The starting design is a 76-residue minibinder that lays two helices against the strands and neighbouring loops of its target, the bacterial large ribosomal subunit protein uL18.

Target sequence: MARLTAYERRKFRVRNRIKRTGRLRLSVFRSLKHIYAQIIDDEKGVTLVSASSLALKLKGNKTEVARQVGRALAEKALALGIKQVAFDRGPYKYHGRVKALAEGAREGGLEF

Starting design: GPPSEEPPEEQRREIRNILEGLIYHARRGYSKSVLKHMAEFLKPYDREIVEEVIEEYKKRGKISRIIAEVLEEVLQ

Here is the predicted structure of the unmutated complex.
Amino acid sequence: MARLTAYERRKFRVRNRIKRTGRLRLSVFRSLKHIYAQIIDDEKGVTLVSASSLALKLKGNKTEVARQVGRALAEKALALGIKQVAFDRGPYKYHGRVKALAEGAREGGLEF
Amino acid sequence: GPPSEEPPEEQRREIRNILEGLIYHARRGYSKSVLKHMAEFLKPYDREIVEEVIEEYKKRGKISRIIAEVLEEVLQ
Repeated sequence: MARLTAYERRKFRVRNRIKRTGRLRLSVFRSLKHIYAQIIDDEKGVTLVSASSLALKLKGNKTEVARQVGRALAEKALALGIKQVAFDRGPYKYHGRVKALAEGAREGGLEF
Repeated sequence: GPPSEEPPEEQRREIRNILEGLIYHARRGYSKSVLKHMAEFLKPYDREIVEEVIEEYKKRGKISRIIAEVLEEVLQ
């Protein structure tokens, strides 16, 4: 692409604002059966912690599973001294499993 | 049970979802290191099925150079 659309420029600006603040980013990724979350250090380009319903072998109600993933992520993060993050919902609406994961992460002690 | 023992169609659906997420994040400029961590979610699935779906995506022109490098490095 030689030229970005206005829509693409807006999307890039949001992502770039998050990176410029220097905050660690809680990034969510969801499949049909599983939900995944990472805390990413954008300046170093690395994942510091992650959790997923697949790795934790969680079963049952998908919303409750997502909440448990959020709590597990927060527990790992706090063990490394990570308390404040920027929540990045990715391409997903803030509801359902994505919202439940965020709520679980807050319950586990993450601030955002 | 283990993801590699699930019916092939179920595995393909999950693999496609993982690849779409990878493609989305790559377009957003996430680093290669972050993309590699996401690509590791493919490892529990049947390797032949993973390769088949990746080939489908390559034929459709959906696998960028950075994604190809990430997949090669993670899946060996």

At one end of the interface, binder E6 and E10 form salt bridges with target K33, while binder E14 hydrogen bonds to the same target loop. Further along helix 1, binder I18 rests on target F29, and binder Y24 on target G90 and P91. Helix 2 brings binder V34, H37 and F41 against target I40, T47 and Y36, respectively. All structures and outcomes here are computed rather than measured, so every effect on binding is a prediction.

Q: What happens with H25W, in the binder's first helix?

A: The modelled interface improves. Histidine hydrogen bonds to target S27, whereas tryptophan lies against target D88 and G90. A larger, less polar side chain probably covers this patch well enough to repay the lost bond. H25W is carried forward in the running best.

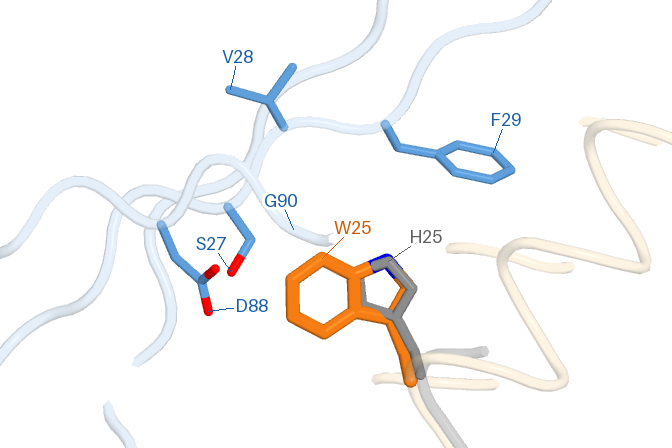
H25W is shown with the old side chain in gray, the new one in orange, and target S27, V28, F29, D88 and G90 in blue. Dashes in these pictures mark polar contacts in a single prediction; the text goes by what most predictions agree on, which may be fewer bonds.

Q: How does H37L, in helix 2, fare?

A: The modelled interface deteriorates, and H37 stays. Histidine sits against target Q38, T47 and S50 and hydrogen bonds to S50. The leucine candidate cannot be placed reliably, so its contacts are unknown, but a purely hydrocarbon side chain plausibly suits these polar neighbours poorly.

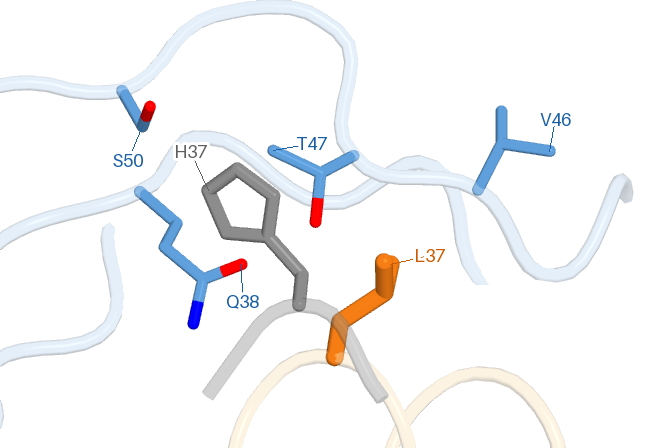
H37L appears with target Q38, V46, T47 and S50.

Q: What about M38N, one residue along?

A: This edit makes the modelled interface deteriorate and is dropped. In the running best, methionine only grazes target Q38, yet with asparagine the binder's position becomes uncertain. So light a contact explains little. Asparagine is shorter, more polar and less comfortable in a helix, any of which may matter.

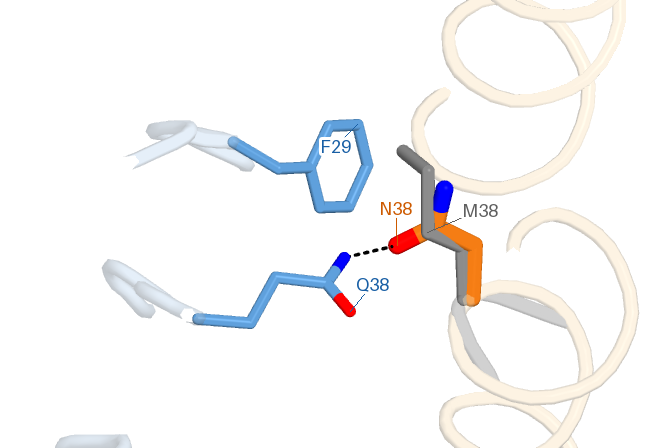
M38N is drawn beside target F29 and Q38.

Q: What does S33P do, early in helix 2?

A: The modelled interface holds about level, so serine remains. Serine brushes target G45 and V46, and proline brushes only G45. There is little contact to lose, and proline is often tolerated in the first turn of a helix, which may explain the indifference.

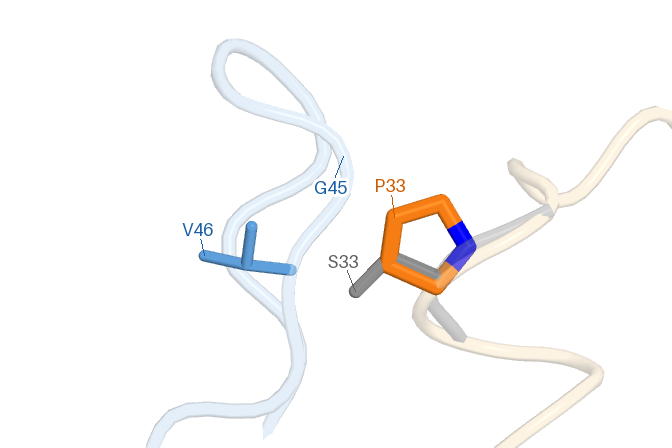
S33P is shown near target G45 and V46.

Q: Back in helix 1, what follows from W25M?

A: The modelled interface is much the same, and the running best keeps W25. Tryptophan's packing on target D88 and G90 gives way to a faint contact with target Q38, and binder F41 loses its contact with target F29. Those particular contacts seem dispensable, and hydrophobic bulk may be what tryptophan and methionine both offer over histidine.

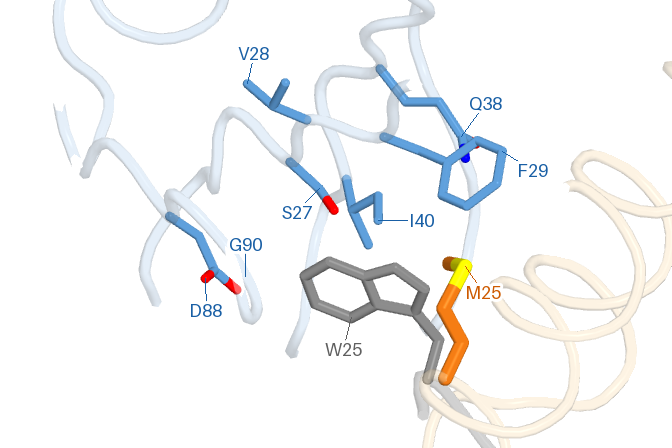
W25M appears among target S27, F29, Q38, D88 and G90.

Q: How does the design respond to E14Q, also in helix 1?

A: The modelled interface deteriorates sharply. Glutamate hydrogen bonds to target S31 and to the backbone of target L32 and K33, while nestling against both of the latter. Glutamine yields no dependable placement. Since it has nearly the same shape, the charged carboxylate is probably what this loop favors. E14 is retained.

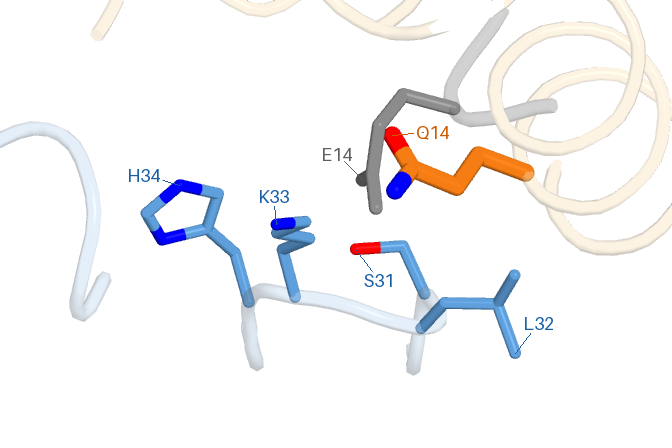
E14Q is drawn with target S31, L32, K33 and H34.

Q: What comes of Y30F, in the loop between these helices?

A: Little changes in the modelled interface, and tyrosine stays. Both rings lie against target R25 and I40, but phenylalanine gives up the hydrogen bond to R25. The ring therefore seems to contribute more than the hydroxyl.

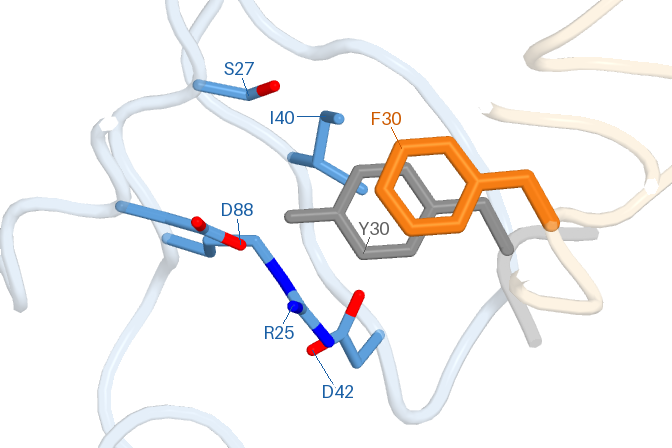
Y30F is shown with target R25, S27, I40, D42 and D88.

Q: Where does E14D leave the design?

A: With a large deterioration of the modelled interface, so the edit is set aside. Aspartate keeps the charge but is a carbon shorter, and the candidate finds no trustworthy position on the target. Charge alone appears insufficient: glutamate's bonds to target S31, L32 and K33 probably require its reach too.

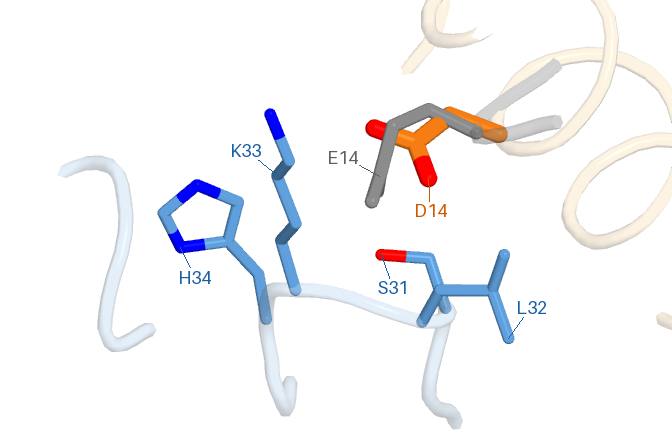
E14D appears beside target S31, L32, K33 and H34.

Q: Over in helix 2, how does M38Q do?

A: The modelled interface deteriorates, and the running best keeps M38. Methionine just reaches target Q38, while glutamine lightly touches target F29, Y36 and Q38, and binder W25 stops resting on target D88 and G90. These contacts offer no clear explanation. Since both asparagine and glutamine fall short, the position probably prefers a nonpolar side chain.

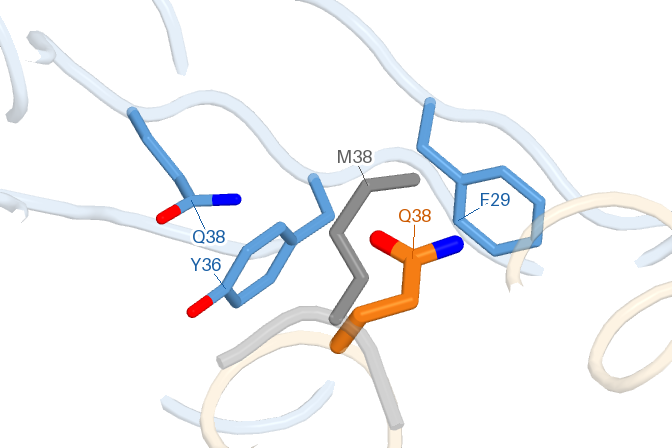
M38Q is drawn with target F29, Y36 and Q38.

Q: And if the edit is E14Y?

A: The modelled interface deteriorates severely, and glutamate stays. Tyrosine has length, but it is bulky and neutral, and no reliable arrangement replaces glutamate's hold on the target's S31 to K33 loop. Taken together, glutamine, aspartate and tyrosine suggest that this hold needs both the charge and the length of glutamate.

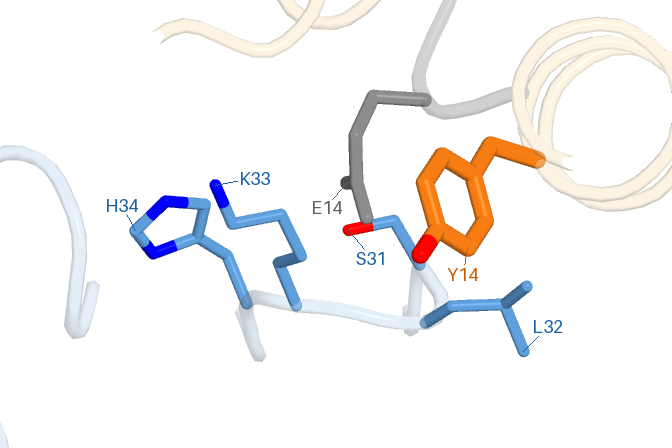
E14Y is shown against target S31, L32, K33 and H34.

Q: What is the effect of E6H, in the binder's N-terminal loop?

A: The modelled interface deteriorates, leaving E6 in place. Its salt bridge with target K33 dwindles to a glancing touch from histidine, which is mostly uncharged. Binder E10 gains packing against that lysine, but this apparently does not replace the lost charge pair.

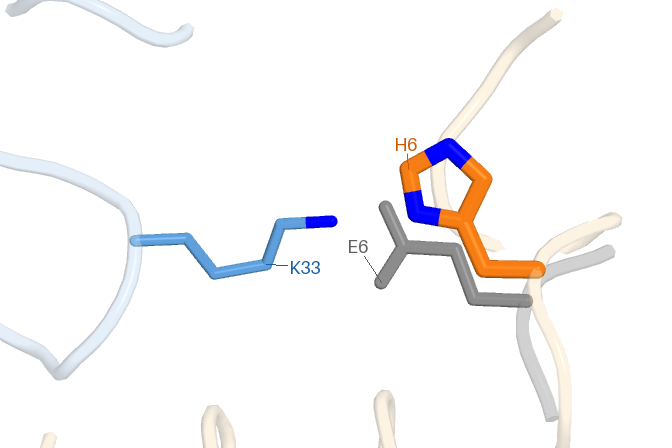
E6H is drawn with target K33.

Q: How does E10K, in helix 1, turn out?

A: Here too the modelled interface deteriorates, and the edit is discarded. Glutamate forms a salt bridge with target K33, while the new lysine makes no lasting contact with the target. Reversing the charge removes an attraction and may add repulsion.

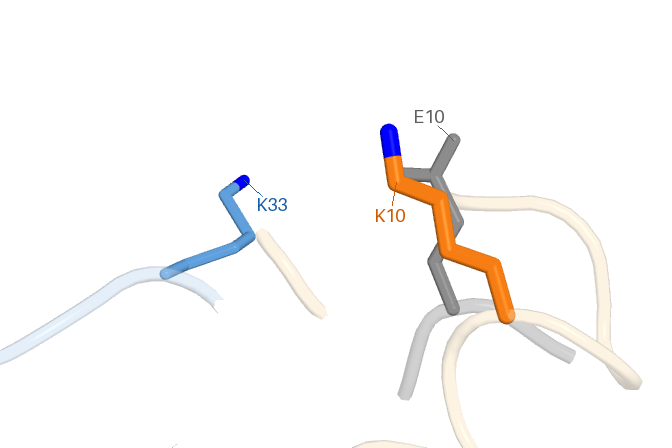
E10K appears alongside target K33.

Q: What does P44V bring, in the loop after helix 2?

A: A deterioration in the modelled interface, so proline is kept. Both side chains rest on target L54, and the contacts do not account for the difference. One possibility is that proline's restricted backbone helps hold the loop in shape.

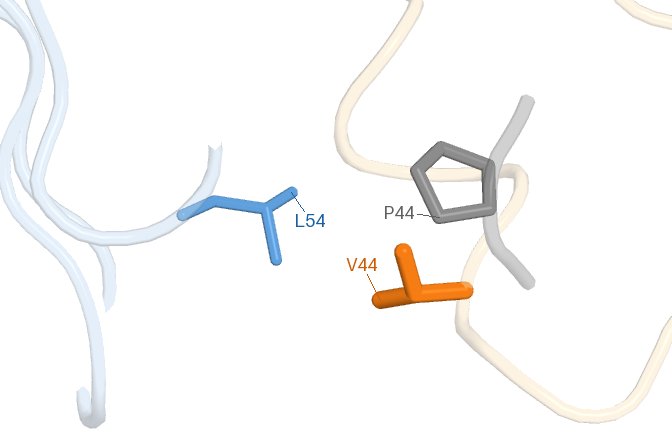
P44V is shown next to target L54.

Q: What happens when helix 1 receives N17D?

A: The modelled interface improves, and N17D joins H25W in the running best. Aspartate keeps asparagine's packing on target S31 and adds a hydrogen bond to the backbone of target L32. A carboxylate is a good partner for a backbone NH, which may outweigh the losses elsewhere: binder P3 leaves target L54, and binder W25 leaves target D88 and G90.

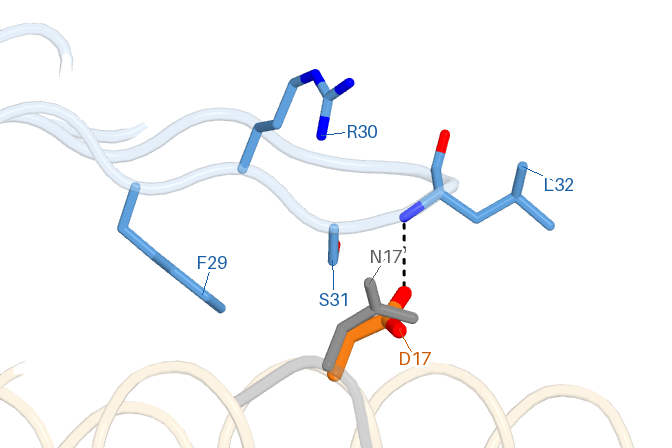
N17D is drawn with target F29, R30, S31 and L32.

Q: How does D17W compare at that same position?

A: With tryptophan the modelled interface deteriorates, so D17 stays. The ring lies against target S31 and L32, but the backbone hydrogen bond is gone. Binder E14 gains packing on target L32, and binder W25 regains target D88 and G90. At this loop, a well-placed polar bond seems worth more than added packing.

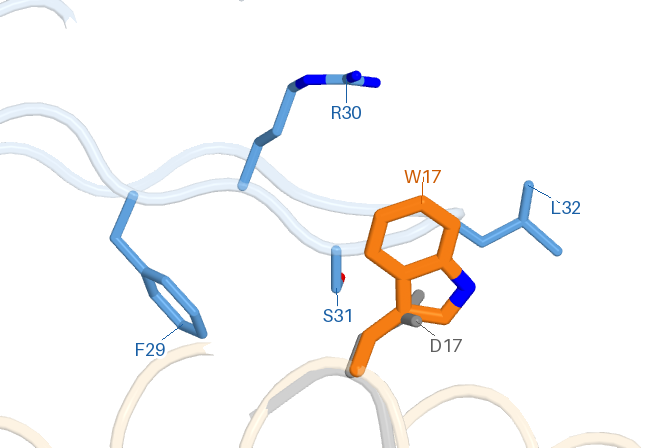
D17W appears with target F29, R30, S31 and L32.

Q: What about Y45I, in the loop following helix 2?

A: The modelled interface deteriorates greatly, and tyrosine is retained. It only skims target H34, Y36 and L54, and isoleucine has no persistent target contact. Elsewhere, binder E14 gains a hydrogen bond to target Y36 but stops packing on target K33, and binder Y30 loses hydrogen bonds to target S27 and D88. These distant changes suggest that binder Y45 helps seat the binder despite its light contacts.

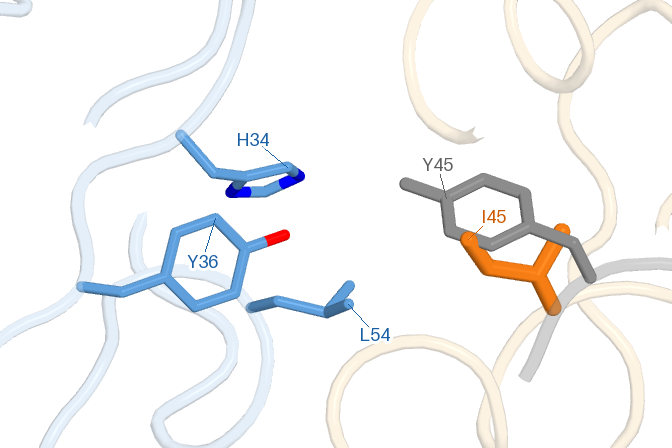
Y45I is shown near target H34, Y36 and L54.

Q: What results from F41M, in helix 2?

A: The modelled interface improves greatly, and F41M is carried forward. Phenylalanine rests on target Y36, whereas methionine reaches both Y36 and target L54, and the binder shifts its position. The backbone of binder G1 gains a hydrogen bond to target K57, and binder E14 gains packing on target L54 while losing its bond to target S31. Binder E6 and E10 lose their salt bridges to target K33, which now has the like-charged binder R13 nearby. Methionine's flexibility may permit a better overall fit that outweighs these costs.

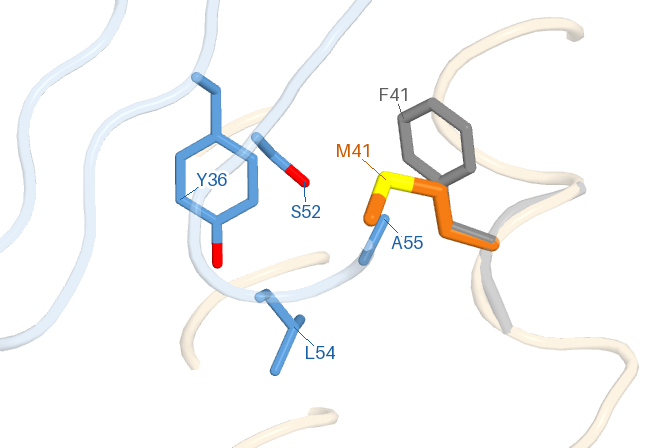
F41M is drawn with target Y36, S52, L54 and A55, with the old binder laid onto the new pose.

The best design overall combines N17D, H25W and F41M. Its modelled interface is far better than that of the start and is predicted with confidence.

Final design: GPPSEEPPEEQRREIRDILEGLIYWARRGYSKSVLKHMAEMLKPYDREIVEEVIEEYKKRGKISRIIAEVLEEVLQ

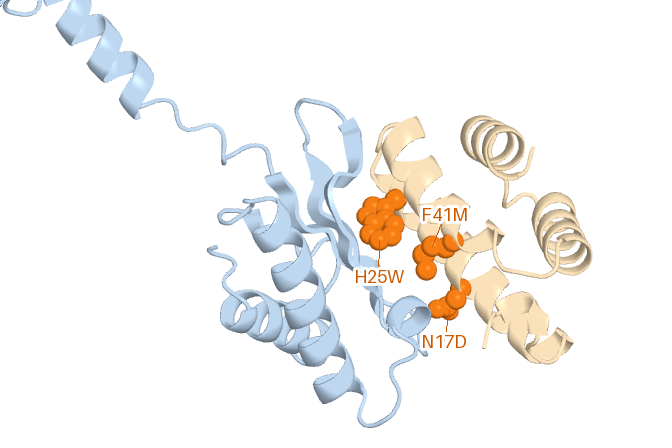
The whole final complex shows the target in pale blue, the binder in pale orange, and the side chains that differ from the start as orange spheres.

What, then, does this target want from a binder? The predictions favor hydrophobic coverage of its strands, combined with well-placed polar partners. Binder position 25 suits a large, mostly nonpolar side chain: in the final complex, W25 covers target S27, V28, F29, Y36 and Q38 and hydrogen bonds to S27. Position 41 favors flexible methionine over phenylalanine against target Y36 and L54. Position 17 favors a small acid, with D17 now hydrogen bonding to target S31 and Y36. Around these, binder Y24 lies against target V28, F29, P91 and Y92, binder R28 pairs with target D88, an aromatic ring at binder position 30 meets target I40, and binder H37 bonds to target S50.

The predictions disfavor leucine at binder position 37, polar amides at 38, tryptophan at 17, valine at 44 and especially isoleucine at 45. They also favor keeping glutamate at 6, 10 and above all 14. All of those comparisons precede the shift in position, which removes the salt bridges to target K33 and gives binder E14 a new partner, so they may not hold equally in the final arrangement.